User: The target is a DUF4259 domain-containing protein from Micromonospora.

Target sequence: MGAWDDGPFDNDSAADWCGDLHDADPPARPAMVRAALTTAALDTGYLDHDDAASAIAAAAIVASQMPGGEPITSPYAPDFLLAGESLDLDDDLPQLAVEALDRVLGHDSEWRSLWGEAGVSEFPQINKLRAVLSGPPELPGQIALL

Starting minibinder: SPMDQFTPEEQRLYLEARRIVARAEERGKLSSLLIRVLKTLLAGTKAEPYVQELVDAMRRRAQ

Co-folded model of the target and the binder:
Amino acid sequence: MGAWDDGPFDNDSAADWCGDLHDADPPARPAMVRAALTTAALDTGYLDHDDAASAIAAAAIVASQMPGGEPITSPYAPDFLLAGESLDLDDDLPQLAVEALDRVLGHDSEWRSLWGEAGVSEFPQINKLRAVLSGPPELPGQIALL
Amino acid sequence: SPMDQFTPEEQRLYLEARRIVARAEERGKLSSLLIRVLKTLLAGTKAEPYVQELVDAMRRRAQ
Repeated sequence: MGAWDDGPFDNDSAADWCGDLHDADPPARPAMVRAALTTAALDTGYLDHDDAASAIAAAAIVASQMPGGEPITSPYAPDFLLAGESLDLDDDLPQLAVEALDRVLGHDSEWRSLWGEAGVSEFPQINKLRAVLSGPPELPGQIALL
Repeated sequence: SPMDQFTPEEQRLYLEARRIVARAEERGKLSSLLIRVLKTLLAGTKAEPYVQELVDAMRRRAQ
């Protein structure tokens, strides 16, 4: 049937997480991004769709700060990002984000299963995020050059 | 019933949407992500405008 065509922030779960990020003390925000990615990447059970949606939003934020990443323009994203502020993100977050996105699209993911029930089998926006987060294909251990 | 205006294929898809909502309600997970998923399932059909109403009706039964 089709390809997923929503943006990473175009749902209530992502918007709620973005609201939490906005309301947090600014020094705590990088840890919140890490926590959303870690929750998805390290989940060994059945990944809840709220956690998956938060991880996709967090991955989009990480990607937006990388070479080749698109700036965040969604009105549902936190205002400080729309204003052009950057977060102080650790160098290992792009790889953690790749792992999180792979888990979101993997087996035992509620998010993936719900979209599958609607006939959605392609996720070009997530694949684009993953490509930005992974860096050039010839760079094993991508963070060594960034 | 809005179904009397639907083609047989639209009726089938609408009934599938109802099954998805019922499963989500049993798990306590009637969310806006579910609404987006249902709108995608019913996209391009006469049933699409009824997605929010379907979810709201199921919430009322759960009270």

All structures and outcomes here are computed predictions, not laboratory measurements. How does R36H fare?

Reply: It ranks about level with the starting design, which remains the working design. In the binder's second helix, Arg36 forms a salt bridge with target Asp6 and rests against target Trp115. Histidine keeps the Trp115 contact and hydrogen-bonds to Asp6 instead, apparently an adequate exchange, although binder Leu33 loses touch with Trp115.

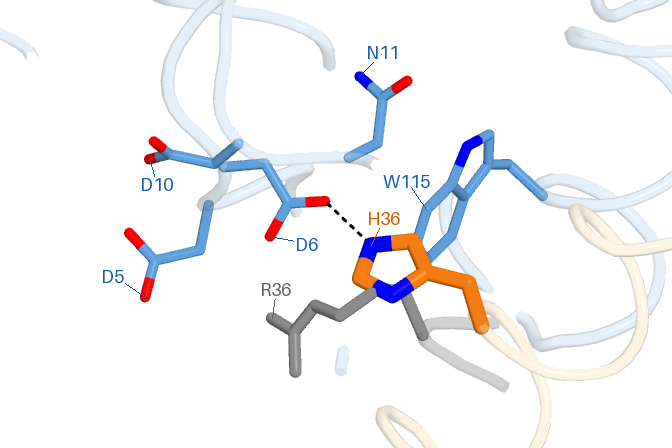
R36H near target Asp6 and Trp115, with the old side chain gray, the new one orange and target residues blue. Here and below, any dashes link polar atoms that lie close in one sampled model; the text counts only contacts that most of the models share.

User: What about S32W?

Reply: This mutant ranks lower. Ser32, early in the binder's second helix, sits against target Asp12 and hydrogen-bonds to it. With tryptophan, the binder cannot be placed reliably, perhaps because the bulky ring needs more room than this spot offers.

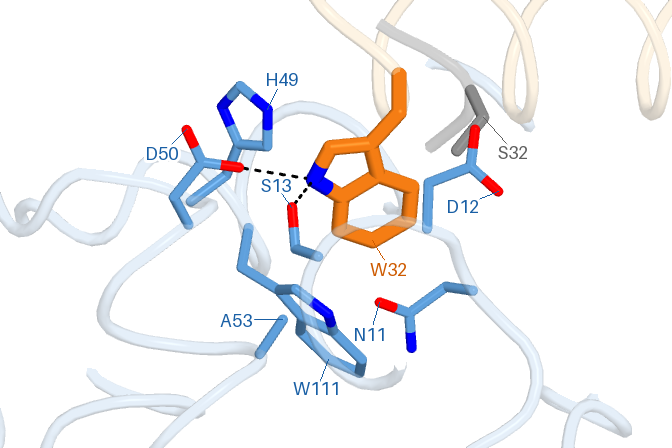
S32W with target Asn11, Asp12 and Ser13.

User: And L33I, next door?

Reply: It ranks far higher and becomes the working design. Leucine touches target His49 and Trp115, whereas isoleucine touches His49 and Asn11, and the backbone of binder Ser32 gains a hydrogen bond to target Asp12. The two side chains are the same size, so branching nearer the backbone probably seats this end of the helix better.

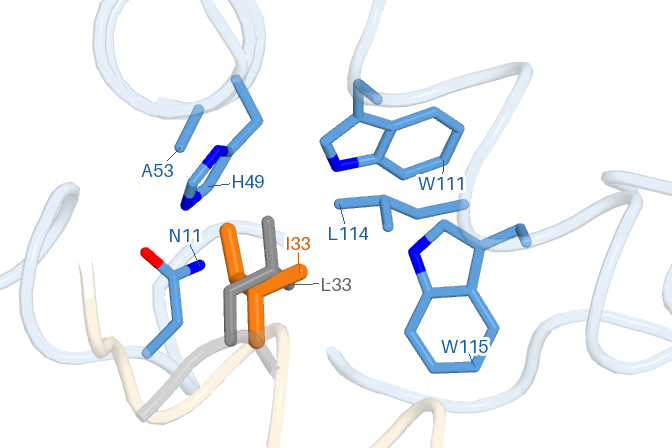
L33I among target Asn11, His49 and Trp115.

User: What does R27N do?

Reply: The design ranks far lower. Arg27, in the binder's first helix, forms salt bridges with target Asp48 and Glu110 in the working design. Asparagine makes no lasting contact, presumably lacking both the reach and the charge for this acidic pair.

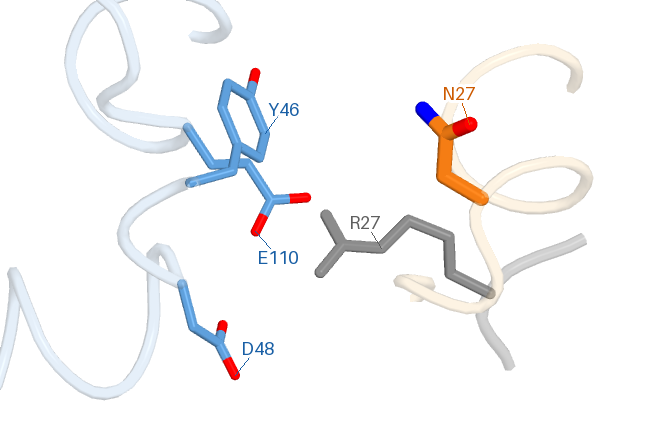
R27N beside target Asp48 and Glu110.

User: How about S32H+V37F?

Reply: Together they rank far lower. Binder Ser32 hydrogen-bonds to the side chain and backbone of target Asp12, while Val37, in the same helix, nestles against target Leu114 and Trp115. The mutant has no dependable placement. Both substitutions add bulk, but their effects cannot be separated.

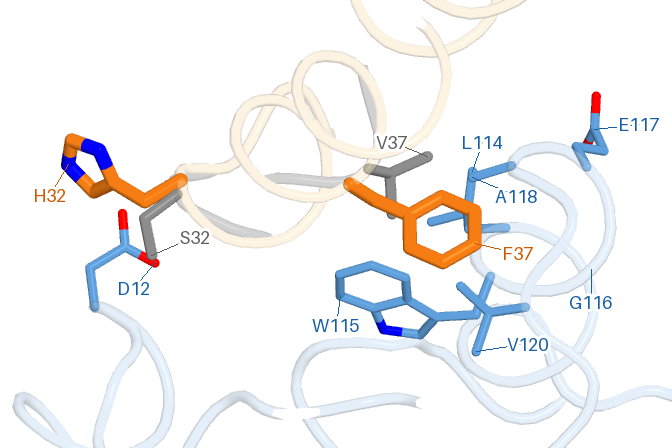
S32H+V37F laid onto the earlier pose, with target Asp12, Leu114 and Trp115.

User: What happens with I20L?

Reply: It ranks lower. Ile20, in the binder's first helix, lies against target Glu117, and so does leucine. The contacts leave the drop unexplained.

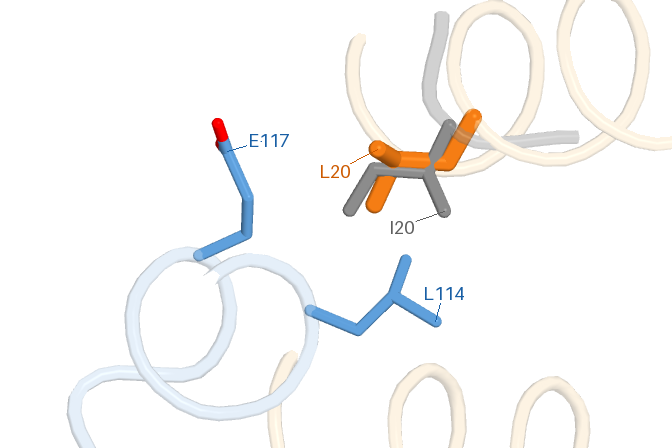
I20L near target Leu114 and Glu117.

User: And I33K+T40E?

Reply: This pair ranks far lower, and the binder docks differently. Its Ile33 originally meets target Asn11 and His49, and its Thr40, further along the helix, meets target Trp115 and Ala118. Lys33 instead lies by target His22, forms a salt bridge with Asp79 and hydrogen-bonds to the backbone of Pro75 and Ala77. Glu40 finds no consistent partner. Charges on this packing face may disfavor the original site, though neither substitution can be blamed individually.

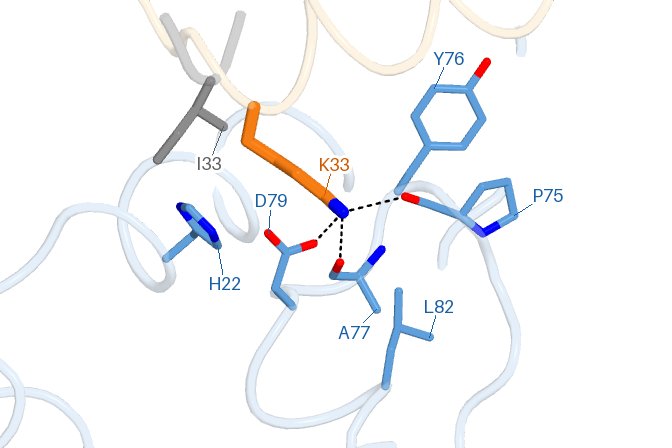
I33K with the old binder laid onto the new pose, near target His22, Pro75, Ala77 and Asp79.

User: How does R36Y compare?

Reply: It ranks far lower. Arg36 now forms salt bridges with target Asp5 and Asp6 while leaning on Trp115. Tyrosine hydrogen-bonds to target Trp4 and Asp6 and touches Asn11 and Trp115, but the binder shifts. Its Ile33 picks up target Trp111, while Arg27 loses target Glu110 and Ser32 loses part of its hold on target Asp12. Since histidine was tolerated earlier, the larger ring may matter more than the missing charge.

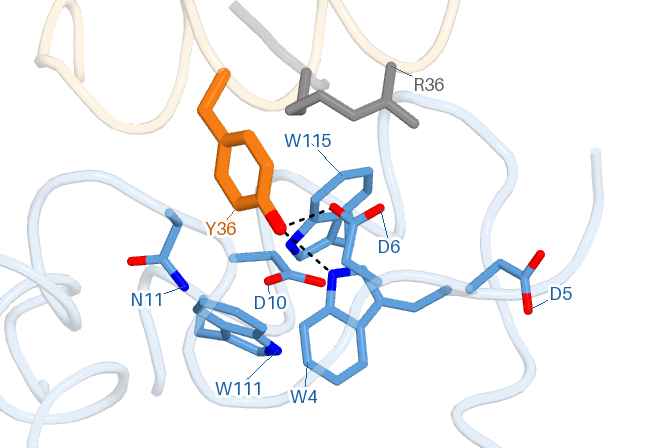
R36Y with target Trp4, Asp5, Asp6, Asn11 and Trp115.

User: What about S31Q?

Reply: The mutant falls far lower in rank. Ser31, in the loop between the binder's first two helices, hydrogen-bonds to target His49. Glutamine leaves the docking uncertain. It can hydrogen-bond too, so its extra length is a plausible cause.

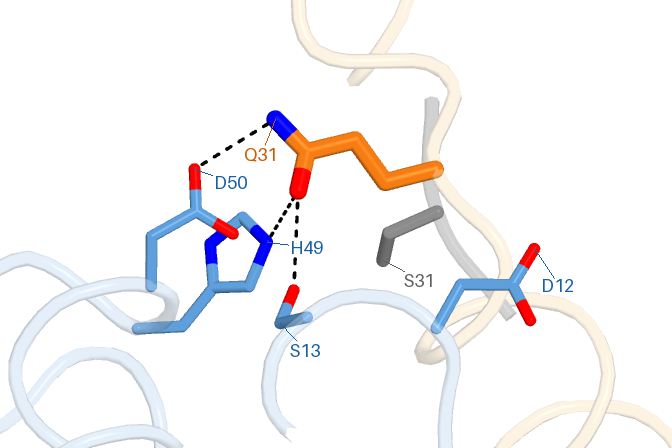
S31Q near target His49 and Asp50.

User: And L34H?

Reply: This one ranks higher and takes over as the working design. Leu34, in the binder's second helix, has no persistent target contact, whereas histidine settles against target His49 and Leu114. Its flat, partly polar ring seems to suit a spot between a polar ring and a hydrophobic side chain.

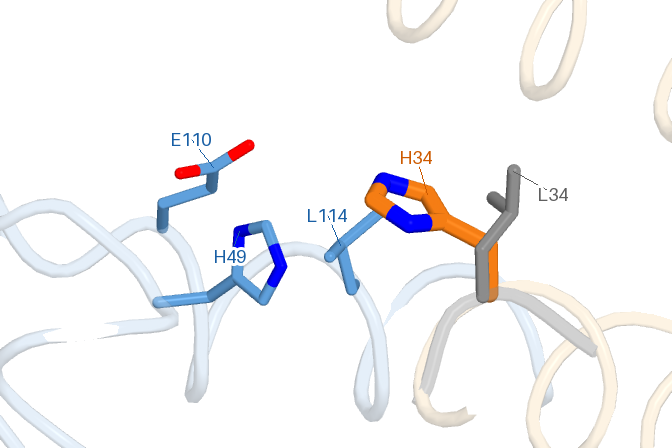
L34H with target His49, Glu110 and Leu114.

User: What does R27L do?

Reply: It ranks far lower. Like asparagine, leucine gives up the salt bridges to target Asp48 and Glu110 without replacing them. Binder Lys29 trades target Asp50 for Glu110, and binder Ser32 loses a hydrogen bond to target Asp12. Both neutral replacements point to a need for positive charge here.

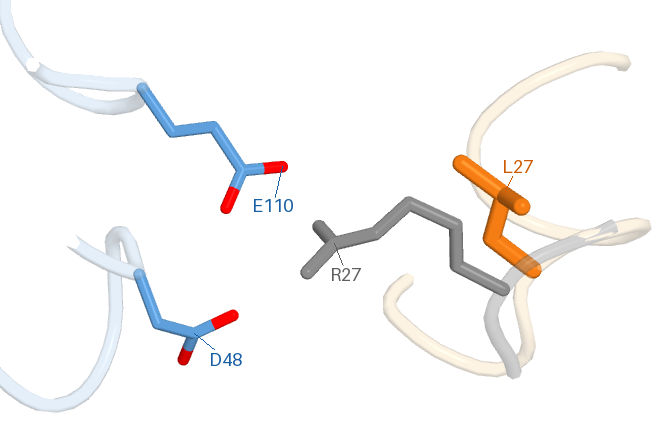
R27L beside target Asp48 and Glu110.

User: How does V37M fare?

Reply: Far lower than the working design. Valine fits against target Leu114 and Trp115, but with methionine no trustworthy arrangement emerges. Both are hydrophobic, so the longer side chain may simply lack space.

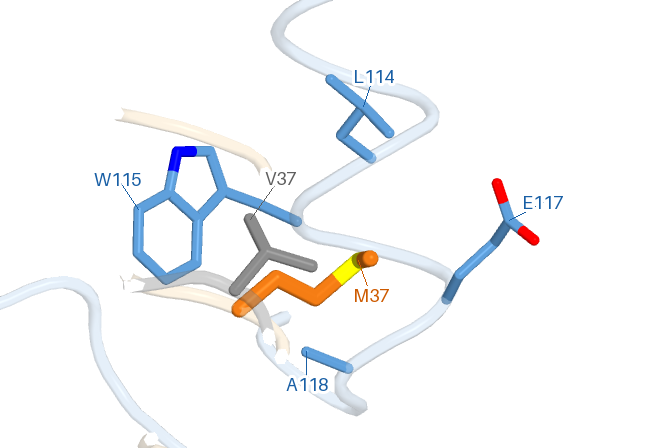
V37M laid onto the earlier pose, by target Leu114 and Trp115.

User: And T40V?

Reply: The ranking is essentially unchanged, so Thr40 stays. Valine has nearly the same shape and rests on the same target residues, Trp115 and Ala118, suggesting that the hydroxyl contributes little.

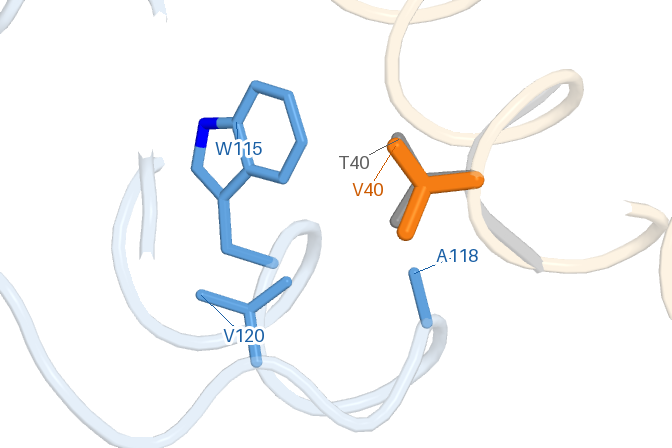
T40V with target Trp115, Ala118 and Val120.

User: What about I20V?

Reply: It ranks lower. Isoleucine lies against target Glu117, while the shorter valine only grazes Glu117 and Leu114. As leucine also ranks lower, isoleucine's combination of length and branching probably matters.

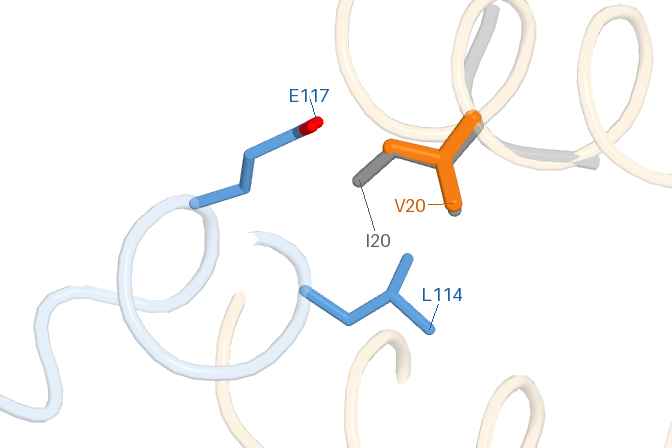
I20V near target Leu114 and Glu117.

User: How about S31E+V37I?

Reply: The combination ranks far lower. Binder Glu31 keeps serine's hydrogen bond to target His49 but brings a negative charge close to target Asp50. Binder Ile37 keeps valine's contacts with target Leu114 and Trp115 and adds Ala118. Elsewhere, binder Lys29 loses target Asp48, His34 loses target His49, and Ser32 loses its hydrogen bond to the backbone of target Asp12. Repulsion, crowding or both could be responsible.

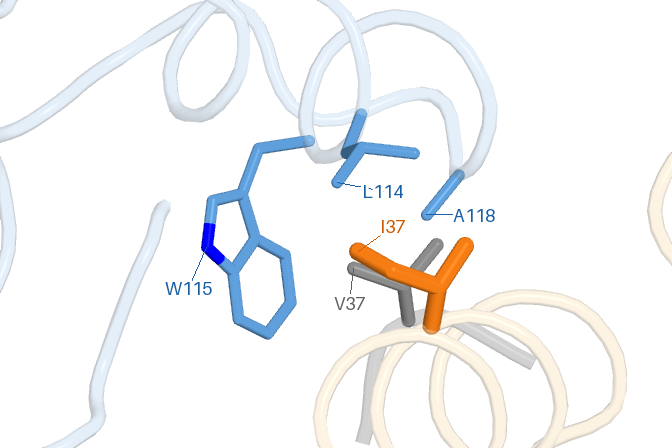
V37I with target Leu114, Trp115 and Ala118.

User: And V37L?

Reply: It also ranks far lower. In place of valine's fit against target Leu114 and Trp115, there is no convincing docking. Every larger residue tried here appears in a much lower-ranked mutant, which suggests a tight space, though only methionine and leucine are tried alone.

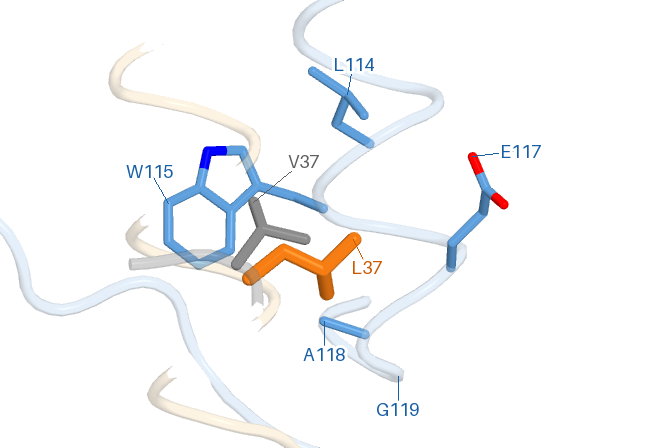
V37L laid onto the earlier pose, by target Leu114 and Trp115.

User: What happens with R27K+K29R?

Reply: The pair ranks higher and becomes the working design. Binder Lys27 preserves the salt bridges to target Asp48 and Glu110. In the binder's loop, Lys29 pairs with target Asp48 and Asp50, whereas Arg29 pairs with Asp12 and Asp50. Spreading the positive charges across more of the acidic surface may help, but neither substitution can be credited alone.

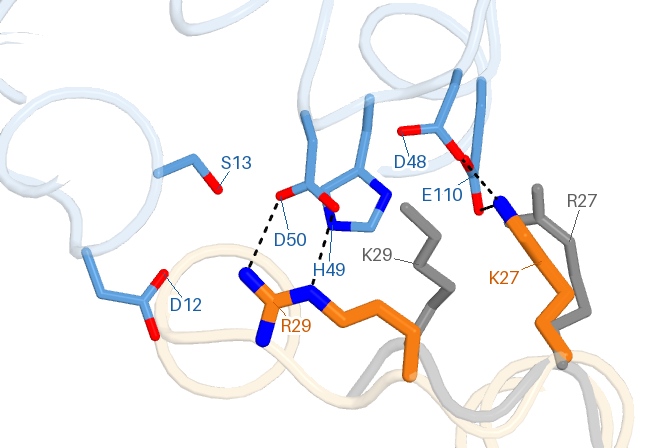
R27K+K29R with target Asp12, Asp48, Asp50 and Glu110.

User: Which design is best overall, and what does this target want?

Reply: The best carries R27K+K29R+L33I+L34H and ranks far higher than the start, with a confidently predicted interface.

Final sequence: SPMDQFTPEEQRLYLEARRIVARAEEKGRLSSIHIRVLKTLLAGTKAEPYVQELVDAMRRRAQ

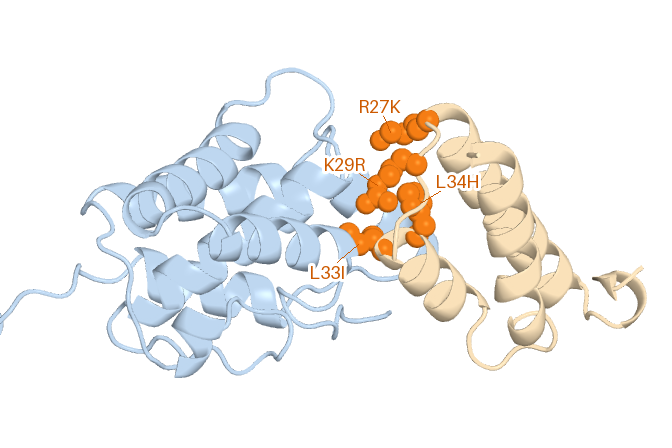
The whole final complex, target pale blue and binder pale orange, with side chains that differ from the start as orange spheres.

The predictions favor positive side chains facing the target's acidic residues: binder Lys27 at Asp48 and Glu110, Arg29 at Asp12 and Asp50, and Arg36 at Asp5 and Asp6. Binder Arg23 also pairs with target Glu117, though it is never varied. Small serines at binder positions 31 and 32 supply hydrogen bonds to target His49 and Asp12.

For packing, they favor particular shapes: binder Ile20 on target Glu117, Ile33 on Asn11 and His49, His34 on His49 and Leu114, Val37 on Leu114 and Trp115, and threonine or valine at 40 on Trp115 and Ala118.

They disfavor neutral residues at binder position 27, tyrosine at 36, and larger side chains at 31, 32 and 37. Charges at 33 and 40, or an acidic residue near target Asp50, also look unfavorable, although that evidence comes only from paired substitutions.